# Editing a nanobody against a DUF3088 domain-containing protein

The target is a DUF3088 domain-containing protein.

Target sequence: MSRDILYLLKHDFREGPGAAFYCPECTQITGVLALYPQLRHALDVRYVDFPRPRAEIIALIGEANQSCPVLILGDAKRGRVKGVKVETFGDRRFVAGAEEIGKCFSQVHGVGRPH

Starting nanobody, numbered sequentially rather than by an antibody scheme: QVQLVESGGGLVQAGGSLRLSCAVSGRILRIYAMGWFRQAPGKEREFVATIRSASGAALYADSVKGRFTISRDTAKNMVFLQMNSLKIEDTALYYCAVSARYSSDLNLPESQYNYWGQGTQVTVSS

Predicted structure:
């Protein structure tokens, strides 16, 4: 059985001239992982570079779904996740964005619910 | 309440130029992207251009690349569309839209845009 895969952007990425950026939604999820170490160990956490194409993500859930953070659900979690927007690409299910991912973590892993 | 007000539309001859403006007012916590869409009579609304507020990076529909330029003034919460070399097929109602939801990908679906203006008419004559 495969673990859920969490894709996050590497920090200090460039977009245009000037200062480096970080992904605010990715840092929101990173904060959750820091609060709940058991959650971090339950996930396959991967970091990708900012520029398109984000080839690893595309290979799993397609070109339209490259936004980070994204949680790609493993086969062991075939049950319903109520109140969470779960999207599909082929046989794979995924949850996009920090708010929806946080809800998913709360239901599946019993961590705190996003306020 | 958030309001988007477009201005700068009008009648222009083919080959001419127009500059559209959009002012965003009201209580909006954060604007992540600002864009322009257009709808010609009898057609579905289509993407024209978008700009990321933080970086100024822009994305354009293929049909307008090289002719249109999107820009923004983050201090005034304004977005602009400079339209050069206008064609008859650019005739449409032009909508300003903003996204108050973050995405790391500037190629946003239309549904990501939370707030919309009423539109400003651009009519290109021969």
């Amino acid at each position: 059985m495969s673990r859920d895969i969490l894709y996050l952007l590497k920090h200090d990425f460039r977009e245009g001239p000037g200062a480096a950026f970080y992904c605010p939604e990715c840092t929101q999820i990173t904060g959750v992982l820091a609060l709940y170490p058991q959650l971090r160990h339950a996930l396959d956490v991967r970091y990708v570079d900012f520029p398109r194409p984000r080839a690893e993500i595309i290979a799993l859930i397609g070109e339209a779904n490259q936004s980070c953070p994204v949680l790609i659900l493993g086969d062991a979690k075939r049950g319903r996740v109520k109140g969470v927007k779960v999207e599909t690409f082929g046989d794979r299910r995924f949850v996009a964005g920090a708010e929806e991912i946080g809800k998913c973590f709360s239901q599946v892993h019993g961590v705190g619910r996003p306020h | 309440q958030v309001q988007l007000v477009e201005s700068g539309g009008g009648l222009v001859q083919a080959g001419g130029s127009l500059r559209l403006s959009c002012a965003v007012s009201g209580r909006i916590l954060r604007i992540y992207a600002m864009g322009w869409f257009r709808q010609a009579p009898g057609k579905e609304r289509e993407f024209v251009a978008t700009i990321r507020s933080a970086s100024g990076a822009a994305l354009y529909a293929d049909s307008v690349k090289g002719r249109f330029t999107i820009s923004r003034d983050t201090a005034k919460n304004m977005v602009f569309l400079q339209m050069n070399s206008l064609k008859i097929e650019d005739t449409a109602l032009y909508y300003c839209a903003v996204s108050a939801r973050y995405s790391s990908d500037l190629n946003l679906p239309e549904s990501q845009y939370n707030y919309w203006g009423q539109g400003t008419q651009v009519t290109v004559s021969s």

All structures and binding effects here are computed predictions, not measurements.

## CDR2 at target Glu15, CDR3 at target Ser67

The first variant combines R52N and S103T. Binder Arg52 forms a salt bridge with target Glu15, and binder Ser103 hydrogen-bonds to target Ser67. The prediction flags a possible large affinity loss, so the parent sequence stays. The variant has no reliable placement on the target. Losing the charge pair is a likely cause, though neither edit is isolated.

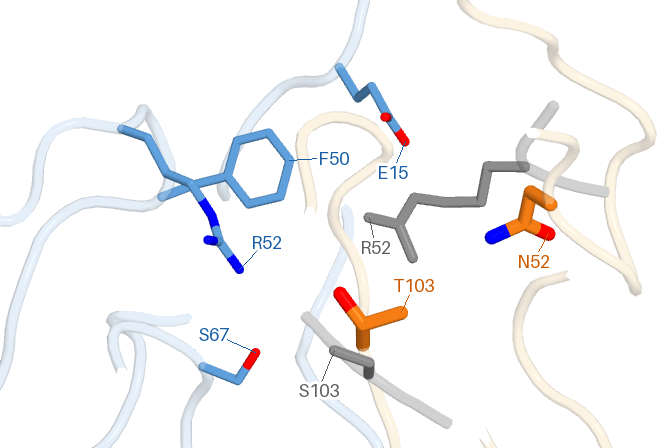
R52N and S103T near target Glu15 and Ser67, with old side chains gray, new ones orange and target residues blue. Only one of the repeated predictions is pictured each time, with dashes for its possible hydrogen bonds; the description keeps to bonds found in a majority of the models.

S103D alone replaces the serine bonded to target Ser67. Predicted engagement intensifies, and this becomes the parent sequence. Asp103 keeps the bond, while binder Ser104 loses its own to Ser67. The contacts don't explain the gain, but negative charge may suit nearby target Arg52 and Arg54.

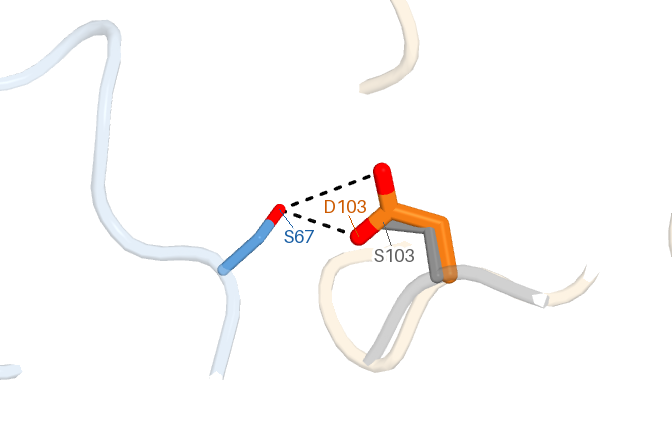
S103D beside target Ser67.

Next come S55H and A57V. Both old residues rest against target Glu15, and Ser55 also hydrogen-bonds to it and touches target Phe21. The interface is predicted to bind far worse, and the pair is dropped. No dependable complex emerges, perhaps because the added bulk crowds this close approach.

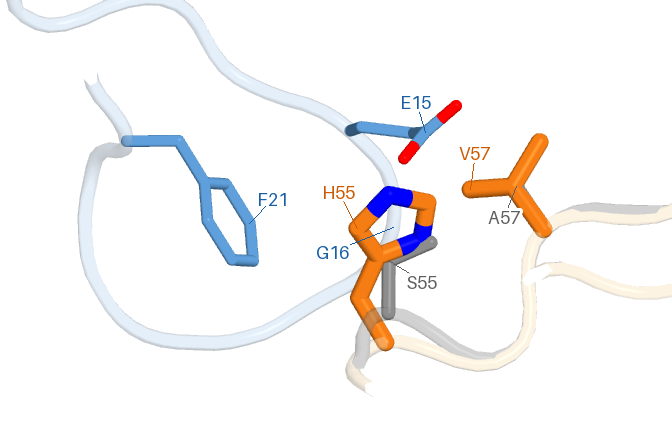
S55H and A57V laid onto the parent's pose, with target Glu15, Gly16 and Phe21.

S104D arrives with L108I. Binder Ser104 hydrogen-bonds to target Arg54 and the Cys68 backbone, while binder Leu108 makes no lasting contact. Modelled engagement improves, and both edits join the parent sequence. Asp104 keeps the Cys68 bond, forms salt bridges with target Arg52 and Arg54, and nestles against Leu9 and Ser67. Ile108 gains no steady contact, so the carboxylate is the likelier contributor, though it is not tested alone.

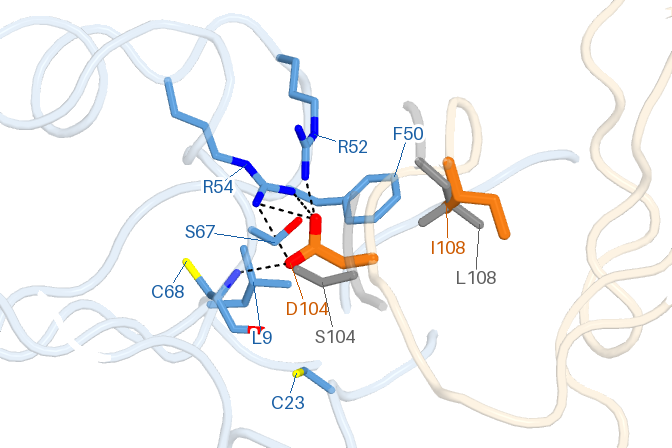
S104D and L108I, with target Leu9, Arg52, Arg54, Ser67 and Cys68.

## Around target Glu15, Phe21 and Arg52

S55R and D105Y replace the serine at target Glu15 and Phe21 and the aspartate paired with target Arg52. The prediction flags a possible large drop in affinity, and neither is kept.

The binder shifts: Arg55 meets target Pro24, while Tyr105 lies against target Phe50 and Arg52 and bonds to the latter's backbone. New links form to target Glu99, Ala64 and Cys68, but binder Arg52 and Ala57 leave Glu15. The additions apparently cannot repay the lost salt bridges.

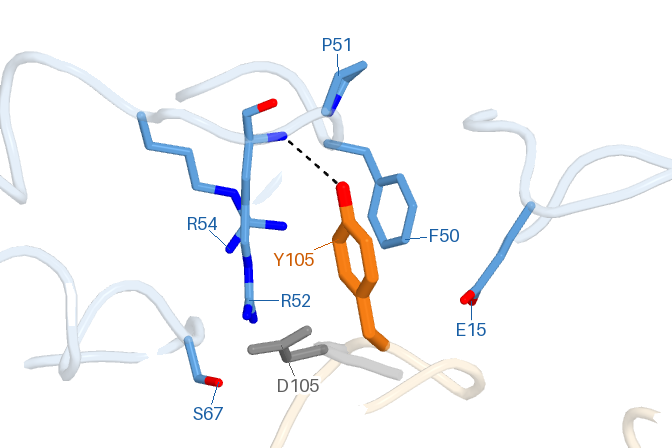
D105Y with target Phe50, Pro51 and Arg52.

S55N changes only the serine that bonds to target Glu15 and touches Phe21. Predicted engagement wanes sharply, so Ser55 stays. Asn55 bonds to both the side chain and backbone of Glu15 and still touches Phe21, but no longer sits snugly against Glu15. The contacts hardly explain so large a loss, though a small residue's fit may matter more than added hydrogen bonding.

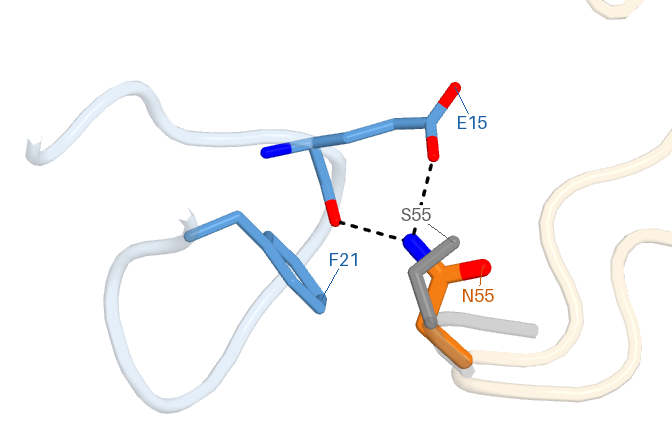
S55N beside target Glu15 and Phe21.

A33L and A57V enlarge two binder alanines: Ala33 in CDR1 has no stable target contact, and Ala57 touches target Glu15. The interface is predicted to bind better, and both edits carry forward. Val57 still touches Glu15, and Leu33 gains no partner. Valine may fill space better, or leucine may brace the loops. Valine's acceptance here also points to histidine as the likelier problem in the S55H/A57V pair.

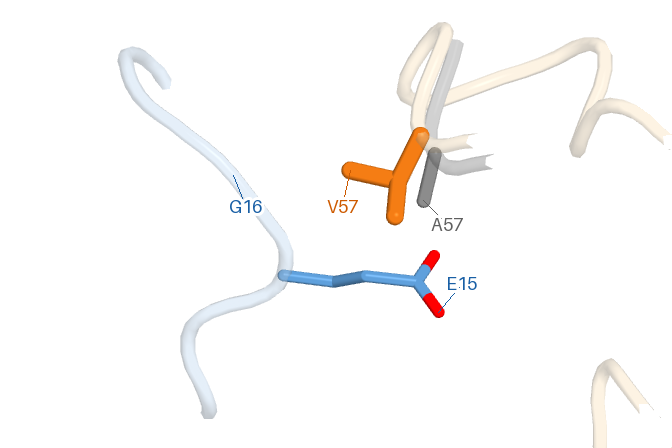
A57V beside target Glu15 and Gly16.

## The target's Cys23–Glu25 patch and the salt bridges

Y102M comes with L106K. Binder Tyr102 lies across target Cys23, Pro24 and Glu25, while Leu106 only grazes target Glu15. Computed engagement falls far below that of the parent sequence, which is retained. The binder cannot be placed reliably. Flexible methionine may be a poor substitute for a flat ring, although the new lysine could also contribute.

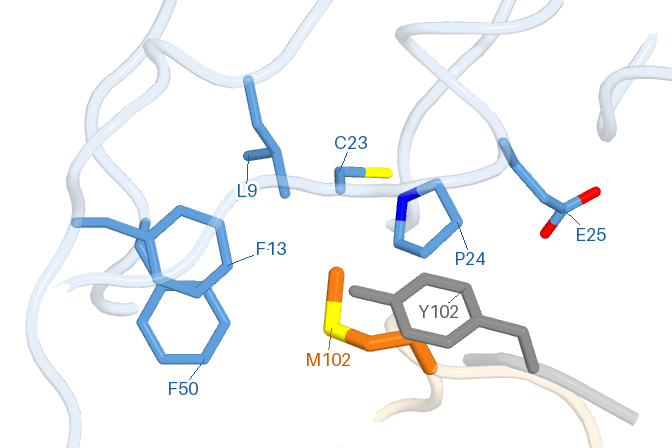
Y102M with target Cys23, Pro24 and Glu25.

V57L and D105E each add a carbon, to the valine touching target Glu15 and the aspartate bridging to target Arg52. The prediction flags a possible affinity loss, and the parent sequence stands. Both new residues keep the same contacts, which leaves the result unexplained. Longer side chains may fit less comfortably or cost more to immobilize.

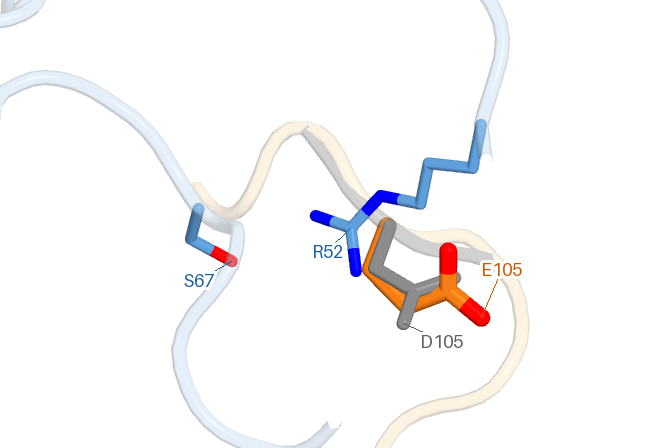
D105E with target Arg52 and Ser67.

R52T and D104E alter both loops. Binder Arg52 pairs with target Glu15, and binder Asp104 with target Arg52 and Arg54. Predicted engagement wanes greatly, so both edits are discarded. There is no trustworthy bound structure to inspect. Threonine cannot make the salt bridge, and glutamate may overshoot the spot that aspartate fits.

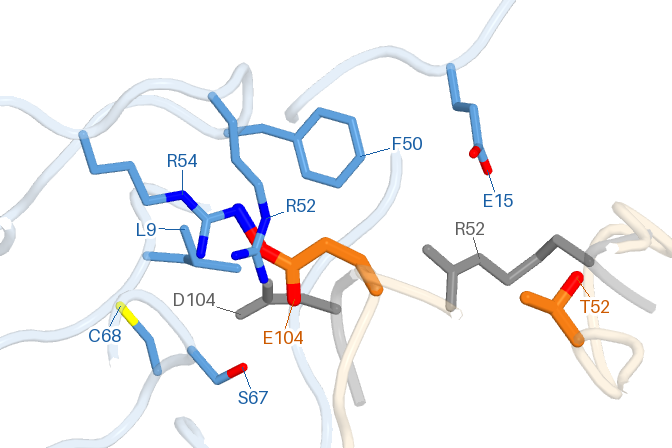
R52T and D104E with target Glu15, Arg52, Arg54 and Cys68.

Y102Q alone replaces the ring covering target Cys23, Pro24 and Glu25. The interface is expected to bind far worse, and Tyr102 stays. Gln102 reaches only Glu25. Binder Asp103 also loses its bond to target Ser67, and Asp104 its packing against target Leu9 and Ser67. The ring probably both covers its own patch and positions the neighboring aspartates.

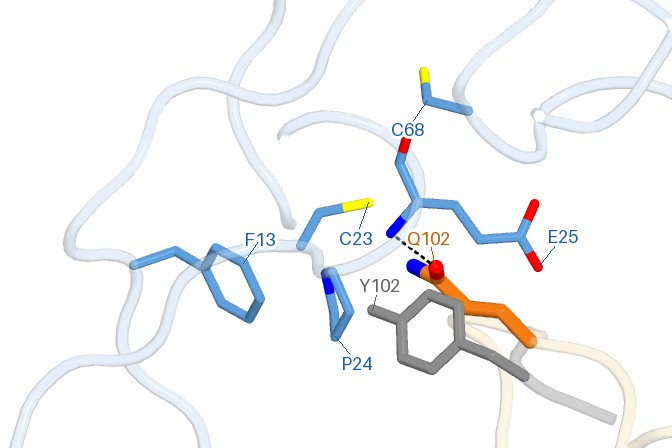
Y102Q with target Phe13, Cys23, Pro24 and Glu25.

D104F and D105H replace the aspartates that together engage target Arg52 and Arg54. Modelled engagement is greatly reduced, leaving the parent sequence unchanged. No convincing binding geometry appears. Bulky, largely neutral rings presumably cannot stand in for compact carboxylates against arginines, though each edit's share is unknown.

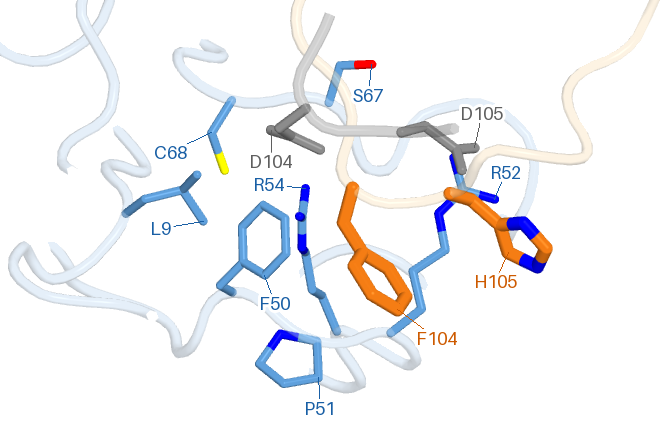
D104F and D105H with target Phe50, Arg52, Arg54 and Ser67.

R52Y changes only the binder arginine paired with target Glu15. The prediction flags a possible steep affinity loss, so arginine remains. As in the asparagine and threonine variants, the binder's placement is uncertain. With no accompanying edit, this is the clearest hint that the position needs arginine's charge and reach.

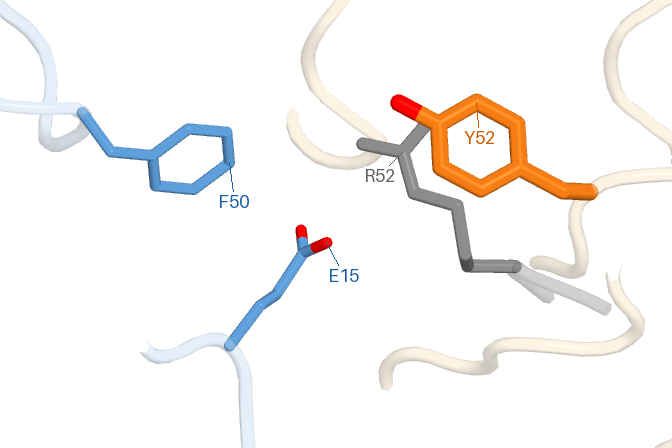
R52Y with target Glu15 and Phe50.

Y102R and D104G replace the ring on target Cys23–Glu25 and the aspartate bridging the target arginines. Predicted engagement wanes markedly, and neither edit is kept. Arg102 touches only Glu25, Gly104 merely brushes target Arg52 and Ser67, and binder Asp105 loses its salt bridge. Binder Asp103 switches to backbone hydrogen bonds and Ala54 reaches target Phe21, apparently too little to replace the lost packing and charge.

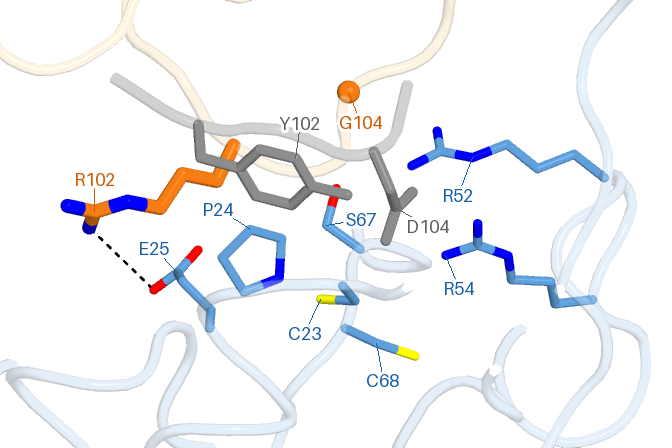
Y102R and D104G with target Pro24, Glu25, Arg52 and Arg54.

D103R reverses the charge of the residue bonded to target Ser67. The interface is predicted to bind far worse, so Asp103 stays. Arg103 trades that bond for a salt bridge with target Glu25. Binder Ala54 gains contact with target Phe21, while Asp104 leaves target Leu9. A long cation may disturb the loop's seating beside the target arginines.

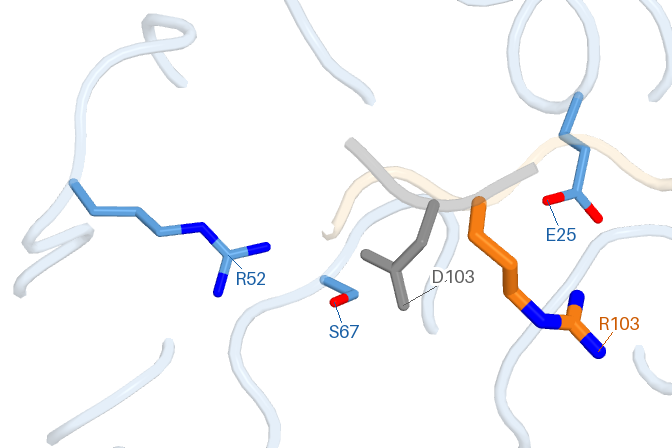
D103R with target Glu25, Arg52 and Ser67.

## The whole interface

The best design carries A33L, A57V, S103D, S104D and L108I. It is predicted to bind far better than the starting nanobody, with a confidently modelled interface.

Final sequence: QVQLVESGGGLVQAGGSLRLSCAVSGRILRIYLMGWFRQAPGKEREFVATIRSASGVALYADSVKGRFTISRDTAKNMVFLQMNSLKIEDTALYYCAVSARYDDDLNIPESQYNYWGQGTQVTVSS

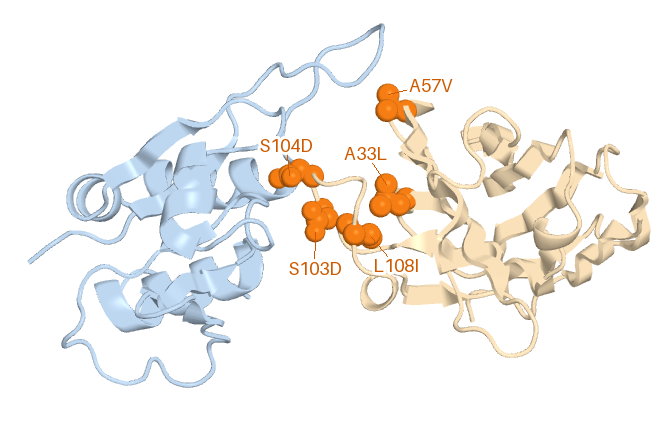
The final complex, with the target pale blue, the binder pale orange and side chains that differ from the start as orange spheres.

In CDR2, the predictions favor a close fit around target Glu15: positively charged Arg52, a small hydrogen-bonding Ser55, and a compact hydrophobic residue such as valine at 57. In CDR3, they favor aromatic Tyr102 over target Cys23–Glu25, followed by short acidic side chains at 103–105 facing target Ser67, Arg52 and Arg54. Binder Leu33 and Ile108 make no steady contacts, and their individual value is unknown.

The predictions argue against neutralizing or reversing those charges, enlarging position 55, or removing the ring at 102. Variants that lengthen an aspartate to glutamate also fare worse, though always alongside another edit. An extra hydrogen bond or salt bridge is not enough when it comes at the expense of the existing fit.